Fitting a helical minibinder to the flagellar chaperone FliS

A helical protein surface that mixes hydrocarbon with polar and charged groups poses a double problem. A partner must cover the nonpolar side chains closely without crowding them, and it must repay any polar group that it takes out of water. The site studied here, on the bacterial flagellar secretion chaperone FliS, was such a surface, with leucines, isoleucines and aromatic rings lying among amides, acids and lysines.

The target sequence was: MSTYGNYQNAYKKASVNTLDQTKLIIMLYDGAIKNASFAVEHMKSGQIEKVHDCLIKTKNIVTELMATLNMDRGGDIAKNLQSLYSYMFSQLIEANMNKKTEPVVIVIDLLKELRAAWTQINSKKKNDAKTQNTPEKGKMQNNQENAEKRISVRG

The starting binder, 63 residues long, was: MPERAREIIARALVRFLKEAGREGELEEFLREYRRLRAAGDTRSARRLLRRYLFKMIEYLISQ

Computed backbone of the complex, before any changes:
């Protein structure tokens, strides 16, 4: 068994998994928000089969988000995020059963607030990757190293 | 953002702060959230909730 590609692929896979997992989560939020928003529009236009389809897609994406939780490492704290997803799941079932927009709007609002937090985490991860060798120096040296980096890039 | 969604998030954040042993932050969160809610300042309340959601998620992924 040749290992030449396995070493390179393993390195890329580990790096991709770290950044791609946060990006994957954000993409799941975007998909859920998009489908939930379509469901609201279809409710307004009376397109009941499209409402059903969009709510099922939204519910499945919330299930995928729950699957991203590491309950073993997060313990009781992970349960707090899981409870938000479980609430969304219940609201989507209620909305689909009763064809009501209010539970879907609540889910959209929850998803948007959580997505905003994940986007902020993704931005922090990108910044940390750029300055990974200076985490304890970020307060004082952040200004100094940023200026140094700008000069080096120009040079 | 409906008040019900804010209350659901706030409850999850209170549990997080208690379980993480962050009593000082819990007291500050409750004081600020209650003040903003009483003032009807929903925009600031939403911003407060986002700030603490970031802390909760950051904590979870750092484990």

All structures were computed, and every effect on binding came from a calculation on the modelled interface, not from an experiment.

The binder met the target mainly through its first and third helices. Helix 1 ran along the target's N80, L84, Y87 and L110, while helix 3 reached from the target's E113 past W118 and I121 to I77 and L81. Each trial introduced one or more mutations into the parent sequence, meaning the best design up to that point, and was judged against it.

In trial 1, the I9T + E58V variant was predicted to lose much of its affinity. In the parent, I9 on helix 1 had rested against the target's L110 and E113, and E58 on helix 3 had formed a salt bridge with the target's K124. Threonine offers less hydrocarbon and valine cannot pair with a charge, so either could have been responsible. The variant had no reliable modelled position on the target and was discarded.

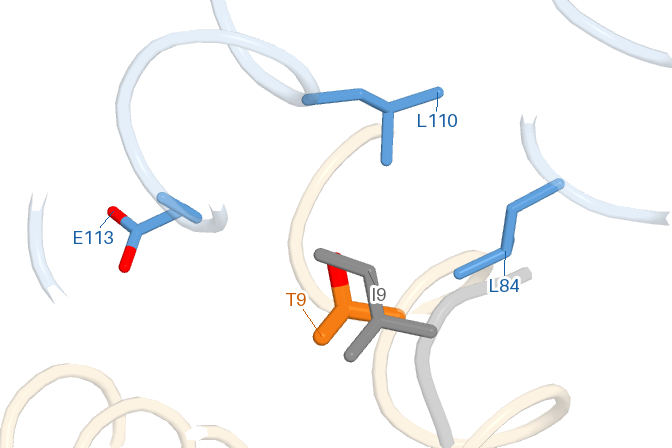
The I9T mutation near the target's L84, L110 and E113, with the old side chain in gray, the new one in orange and target residues in blue. Each close-up shows one of several predicted models, with close polar atoms joined by dashes; the text goes by what most predictions agree on, which may be fewer bonds.

In trial 2, the complex bearing I57W was predicted to be far looser than the parent complex. I57 on helix 3 had lain against the target's W118 and I121. Tryptophan kept these partners and also reached the target's L69, L81, L114 and A117. On helix 1, however, I9 shifted from the target's E113 to L84, A12 lost L84, and R4 lost its hydrogen bond to Y87. The large ring seemed to gain its contacts at the expense of the other helix, and it was rejected.

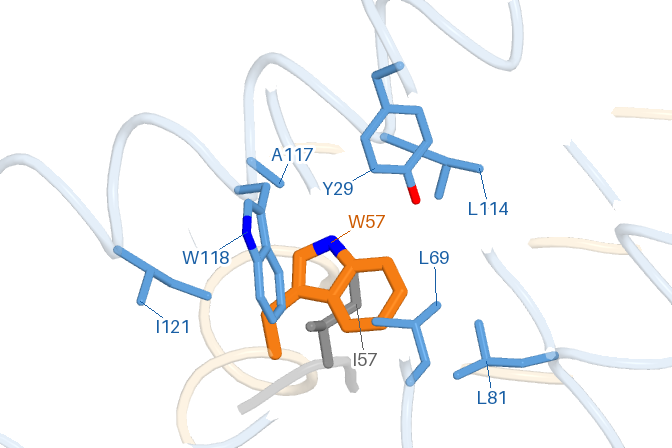
The I57W mutation among the target's L69, L81, L114, A117, W118 and I121.

In trial 3, with M56G + L60Y applied, predicted binding went down sharply. Both positions lay on helix 3, where M56 had covered the target's L81 and L60 had met I77, A78 and L81. No dependable pose emerged. Glycine removes a side chain and tends to weaken a helix, while tyrosine brings a rigid ring and a hydroxyl to a nonpolar patch. Their effects could not be separated, and neither was kept.

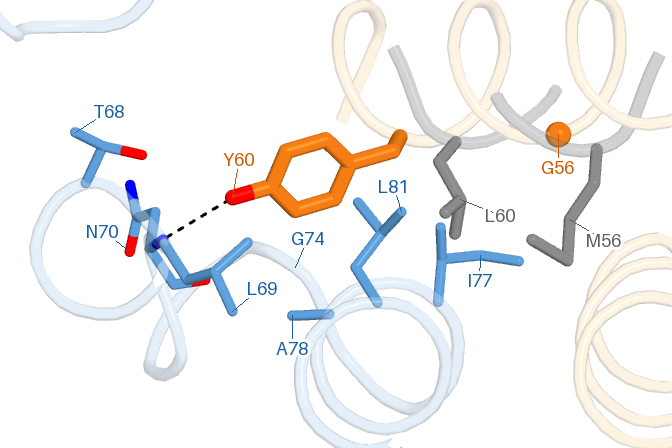
The M56G + L60Y mutations near the target's I77, A78 and L81.

In trial 4, L53W was computed to be strongly affinity-reducing. L53 on helix 3 had nestled against the target's E113 and L114, whereas tryptophan touched L81, L84 and L114, and the binder shifted on the target. Helix 1 suffered the same rearrangement as with I57W, including the loss of the hydrogen bond from R4 to the target's Y87. The ring was probably too bulky for the original fit, so leucine stayed.

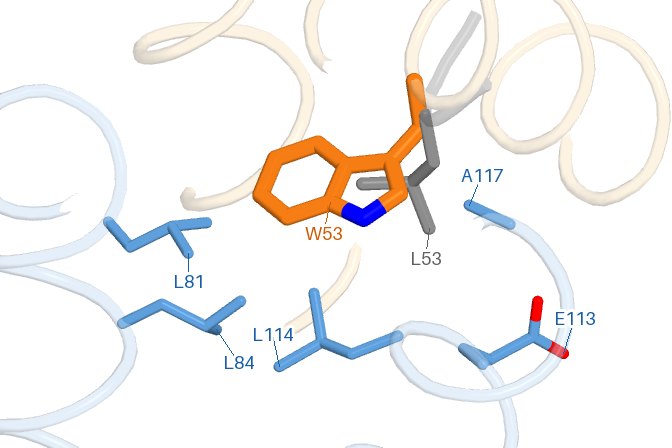
The L53W mutation near the target's L81, L84, E113 and L114.

In trial 5, the L53R variant was predicted to suffer a large loss of affinity. Arginine might in principle have paired with the target's E113, but no convincing pose was found. The leucine had also covered the target's L114, and burying a charge against such a residue is costly. Together with L53W, this suggested a position that needed a nonpolar side chain of moderate size. The parent was unchanged.

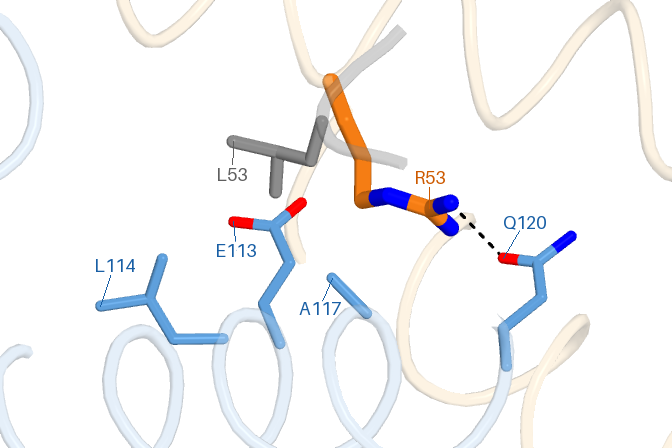
The L53R mutation beside the target's E113, L114 and A117.

In trial 6, the complex bearing A12V was predicted to be far tighter than the parent complex. A12 on helix 1 had touched only the target's L84. Valine held that contact and extended to the target's N80. Its extra methyl groups probably filled space that alanine had left open, and did so without displacing other contacts. This variant became the parent sequence.

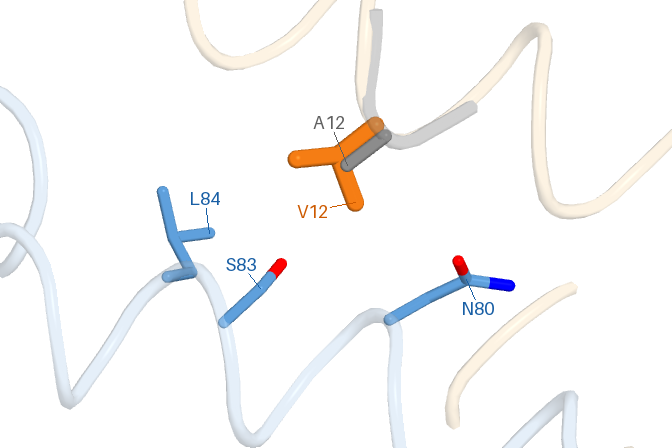
The A12V mutation facing the target's N80, S83 and L84.

In trial 7, A5W + L53V sent predicted binding steeply down. A5 on helix 1 had touched the target's L110, and tryptophan added contacts with E113 and D109, including a hydrogen bond to the latter. Valine at position 53 gave up the target's E113 and L114 for A117, and the binder's I8 came away from L110. Leaving L114 less covered was a plausible cost, but so was crowding by the new ring. Both mutations were dropped.

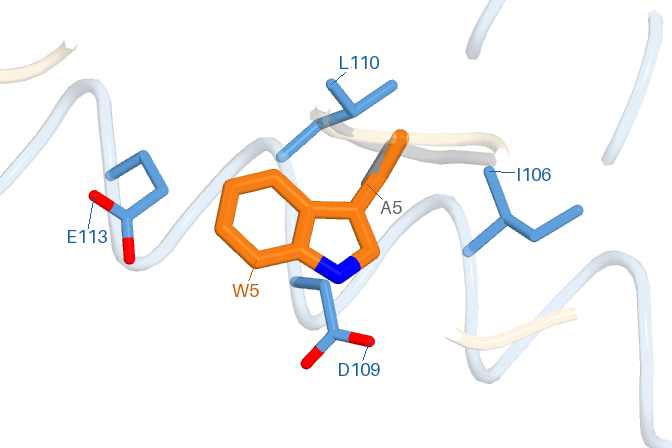
The A5W mutation near the target's D109, L110 and E113.

In trial 8, F16H + E58H was computed to reduce affinity greatly. F16 on helix 1 had lain on the target's I77, while E58 had touched I121 and paired with K124. Histidine is more polar than phenylalanine and lacks the negative charge of glutamate, so both interactions were at risk. The model could not place the variant with confidence, and it was set aside with the cause unresolved.

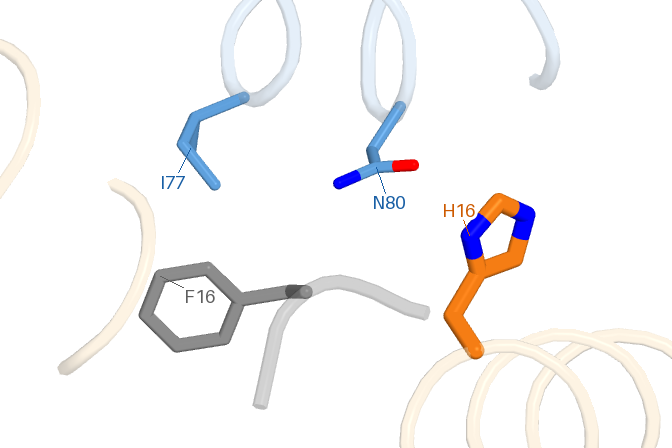
The F16H mutation near the target's I77 and N80, with the variant laid onto the parent's pose.

In trial 9, the I8V + E19D variant was predicted to keep about the same affinity. On helix 1, valine retained the contact of I8 with the target's Y87 but no longer reached L110. Aspartate, like E19, touched the target's D76 and hydrogen-bonded to N80, though its charge sat close to the like charge of D76. The binder's R15 lost its hydrogen bond to N80. These changes had little net effect, and the parent was retained.

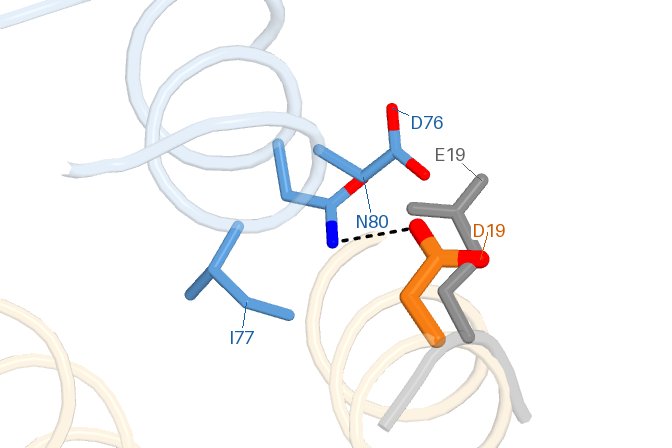
The E19D mutation beside the target's D76, I77 and N80.

In trial 10, the complex bearing R50N was predicted to be looser than the parent complex. R50 on helix 3 had leaned on the target's E113 and A116 and formed a salt bridge with E113. Asparagine instead hydrogen-bonded to the side chain and backbone of E113 and to the target's Q120. These neutral bonds apparently did not replace the charge pairing and packing of the long arginine, which was kept.

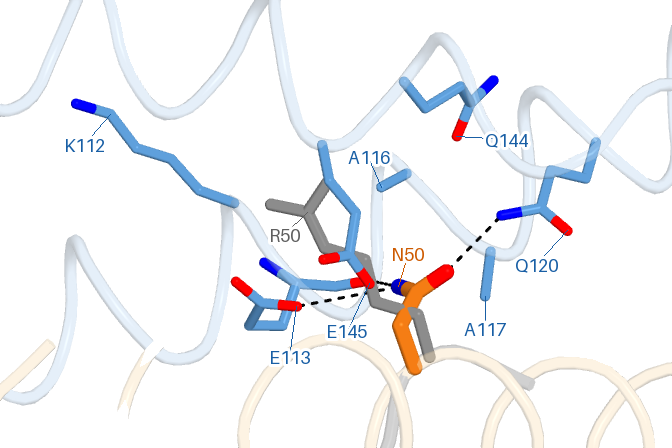
The R50N mutation near the target's E113, A116 and Q120.

In trial 11, with I57L + L60M applied, predicted binding went up. Leucine at position 57 preserved the contacts with the target's W118 and I121 and added A117. Methionine at position 60 met the target's I77, A78 and L81, just as leucine had. Moving a branch point and introducing a flexible chain may have refined the fit with little change in volume, although neither mutation was tested alone. Both joined A12V in the parent sequence.

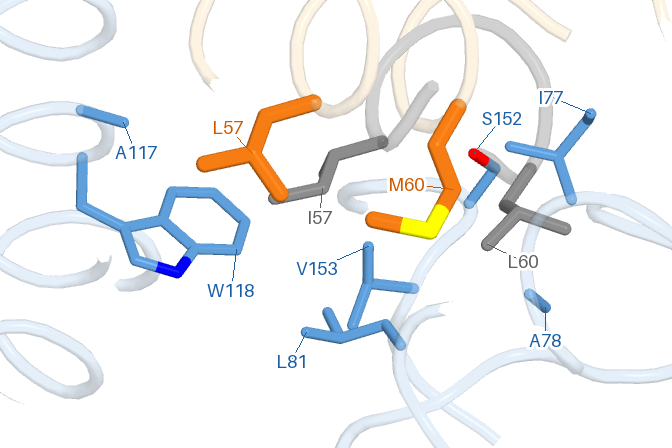
The I57L + L60M mutations against the target's I77, A78, L81, A117 and W118.

In trial 12, A5S was computed to be essentially affinity-neutral. Alanine had touched the target's L110, whereas serine lay against D109 and hydrogen-bonded to it. An exposed hydrogen bond often gains little because it replaces bonds to water, and here it may only have offset the lost nonpolar contact. The mutation was not adopted.

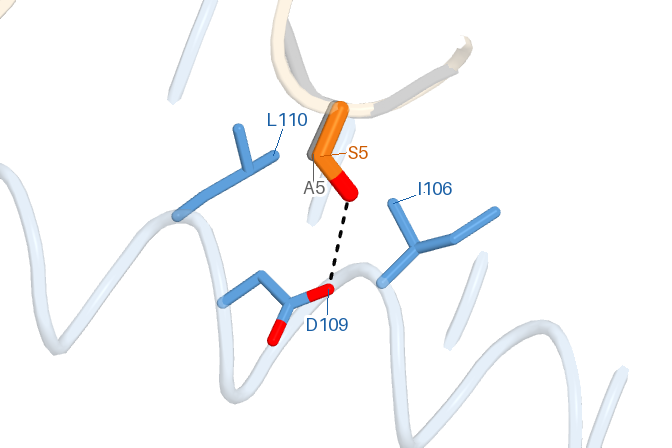
The A5S mutation near the target's I106, D109 and L110.

In trial 13, the I8V + E19Q variant roughly kept its predicted affinity. Valine again held the target's Y87 and let go of L110. Glutamine removed the negative charge beside the target's D76, touched D76 and I77, and preserved the hydrogen bond to N80. Either the repulsion had been mild or its relief was cancelled by the shorter valine. The parent stayed as it was.

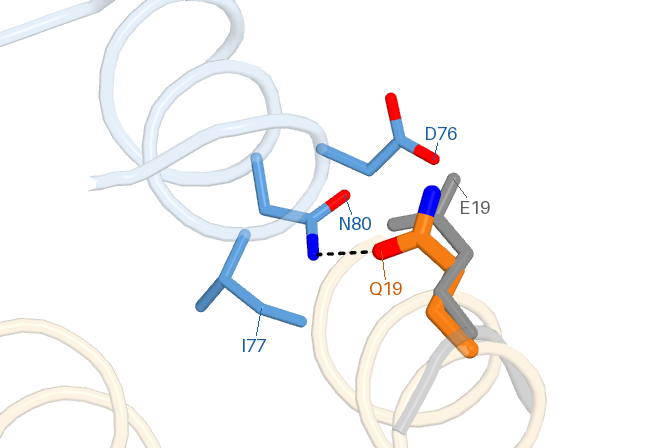
The E19Q mutation next to the target's D76, I77 and N80.

In trial 14, the complex bearing L30I was predicted to be about as tight as the parent complex. Position 30 lay on helix 2, and neither residue made lasting contact with the target. The binder's L57 gained a contact with the target's L81, to no evident benefit. This conservative exchange away from the interface was not carried forward.

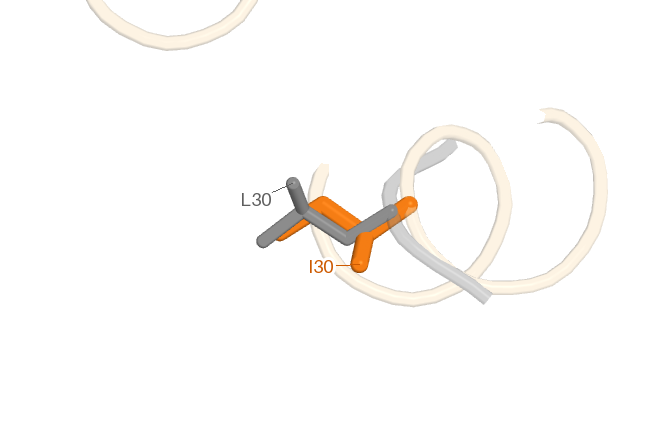
The L30I mutation, with no target residue close enough to be drawn.

In trial 15, with E58D applied, predicted binding stayed flat. Aspartate formed the same salt bridge with the target's K124 as glutamate had. The flexible lysine could presumably accommodate the shorter acid, so chain length mattered little here. Glutamate remained in the parent.

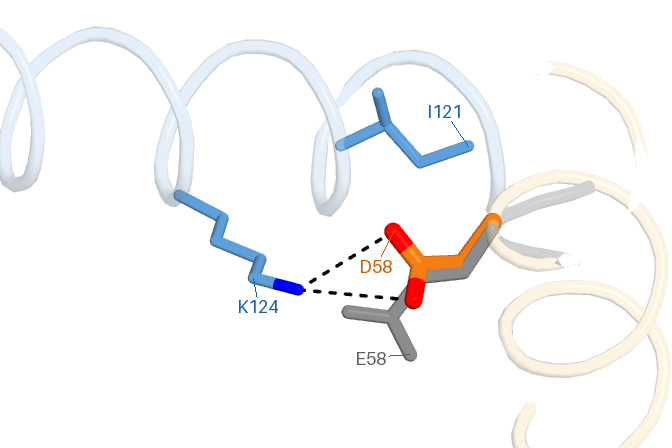
The E58D mutation near the target's I121 and K124.

In trial 16, R50Y was computed to be severely affinity-reducing. Tyrosine lay on the target's A116 and A117 and hydrogen-bonded to Q120, but the salt bridge with E113 was gone. In addition, the binder's R46 no longer rested on E113, and its I8 left the target's L110. Both replacements of R50 had removed the charge pair, and the disturbance of other contacts may explain why this one cost more. It too was rejected.

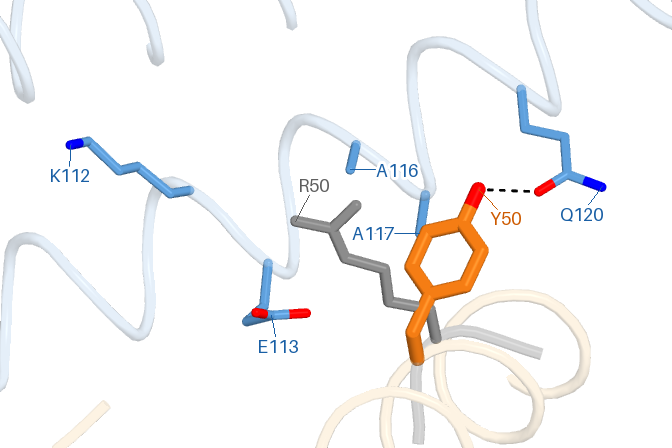
The R50Y mutation near the target's E113, A116, A117 and Q120.

In trial 17, the R15N + E19Q variant was predicted to retain roughly the parent's affinity. R15 on helix 1 had hydrogen-bonded to the target's N80 and S83, while asparagine only grazed N80. Glutamine behaved as in trial 13, and the binder's F54 gained a contact with the target's K124. The arginine's bonds were either worth little or compensated by these changes. Neither mutation was taken up.

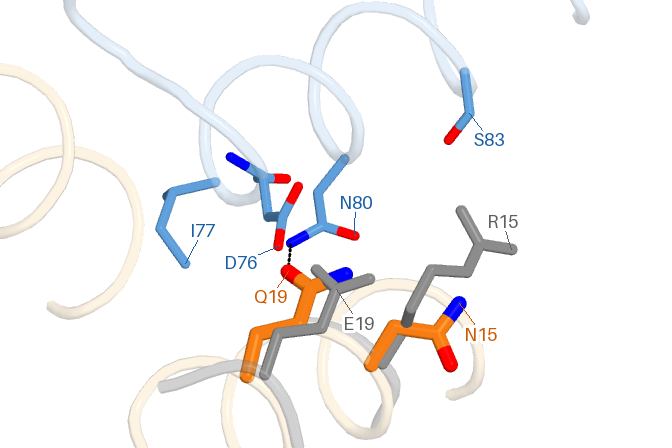
The R15N + E19Q mutations facing the target's D76, I77, N80 and S83.

In trial 18, the complex bearing R15K + E19S was predicted to differ little in strength from the parent complex. Lysine hardly reached the target's N80, serine merely brushed D76, I77 and N80, and the binder's V12 lost its contact with N80. The hydrogen bonds of both R15 and E19 thus disappeared without net penalty, suggesting that this polar edge contributed little. It also cast doubt on the N80 contact as the source of valine's earlier benefit. The parent was kept.

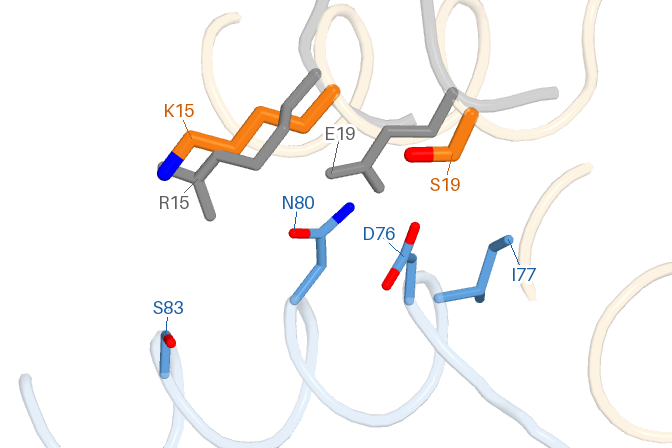
The R15K + E19S mutations near the target's D76, I77, N80 and S83.

In trial 19, with L57M + E58D applied, predicted binding went down. Methionine touched the target's A117, W118 and I121, as leucine had, and aspartate maintained the salt bridge with K124, so the contacts did not explain the loss. Because E58D alone had been neutral in the same parent, L57M was the likelier cause, perhaps through a poorer fit of its unbranched chain. The pair was discarded.

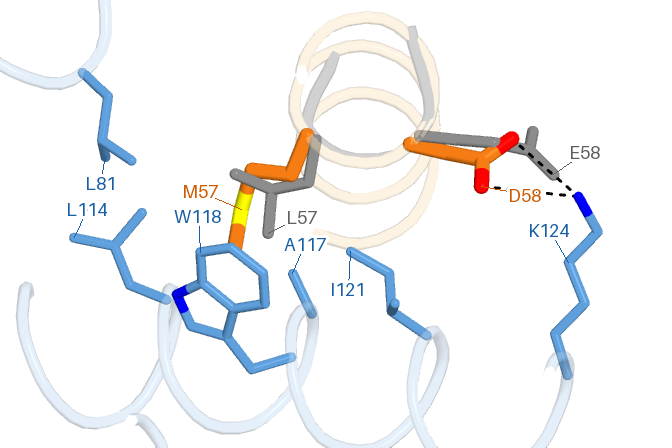
The L57M + E58D mutations near the target's A117, W118, I121 and K124.

The best design overall was therefore the one from trial 11, carrying A12V + I57L + L60M. Its interface was modelled with confidence, and it was predicted to bind far better than the starting binder.

Its sequence was: MPERAREIIARVLVRFLKEAGREGELEEFLREYRRLRAAGDTRSARRLLRRYLFKMLEYMISQ

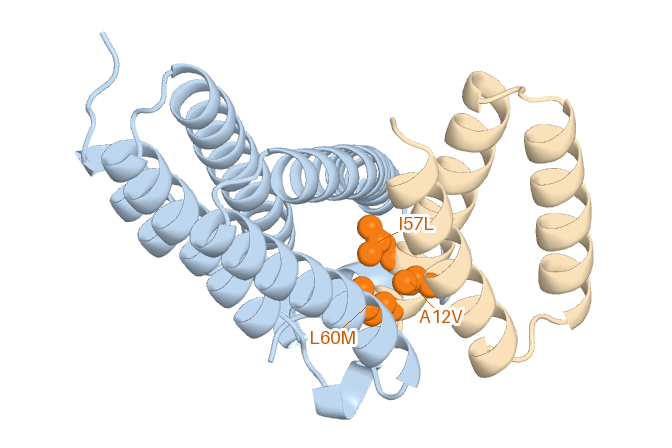
The final complex, with the target in pale blue, the binder in pale orange and the side chains that differ from the start as orange spheres.

The predictions favored closely fitted, medium-sized nonpolar side chains at the heart of this interface. These were valine at binder position 12 against the target's L84, leucine at 53 against L114, and leucine at 57 against A117, W118 and I121, together with methionine at 60 over I77, A78 and L81. Arginine was preferred at 50, paired with the target's E113. The binder's I9, F16 and M56, and an acid of either length at 58 facing the target's K124, also appeared worth preserving, although the evidence came only from paired mutations. Binder positions 5, 8, 15, 19 and 30 tolerated modest substitutions, and altering the hydrogen bonds of the polar edge brought no predicted gain.

The predictions argued against tryptophan at binder positions 53 and 57, arginine at 53, neutral replacements at 50 and, less certainly, methionine at 57. Additional contacts were no guarantee of stronger predicted binding, and the favored side chains were those that filled the available space while leaving both binding helices seated on the target.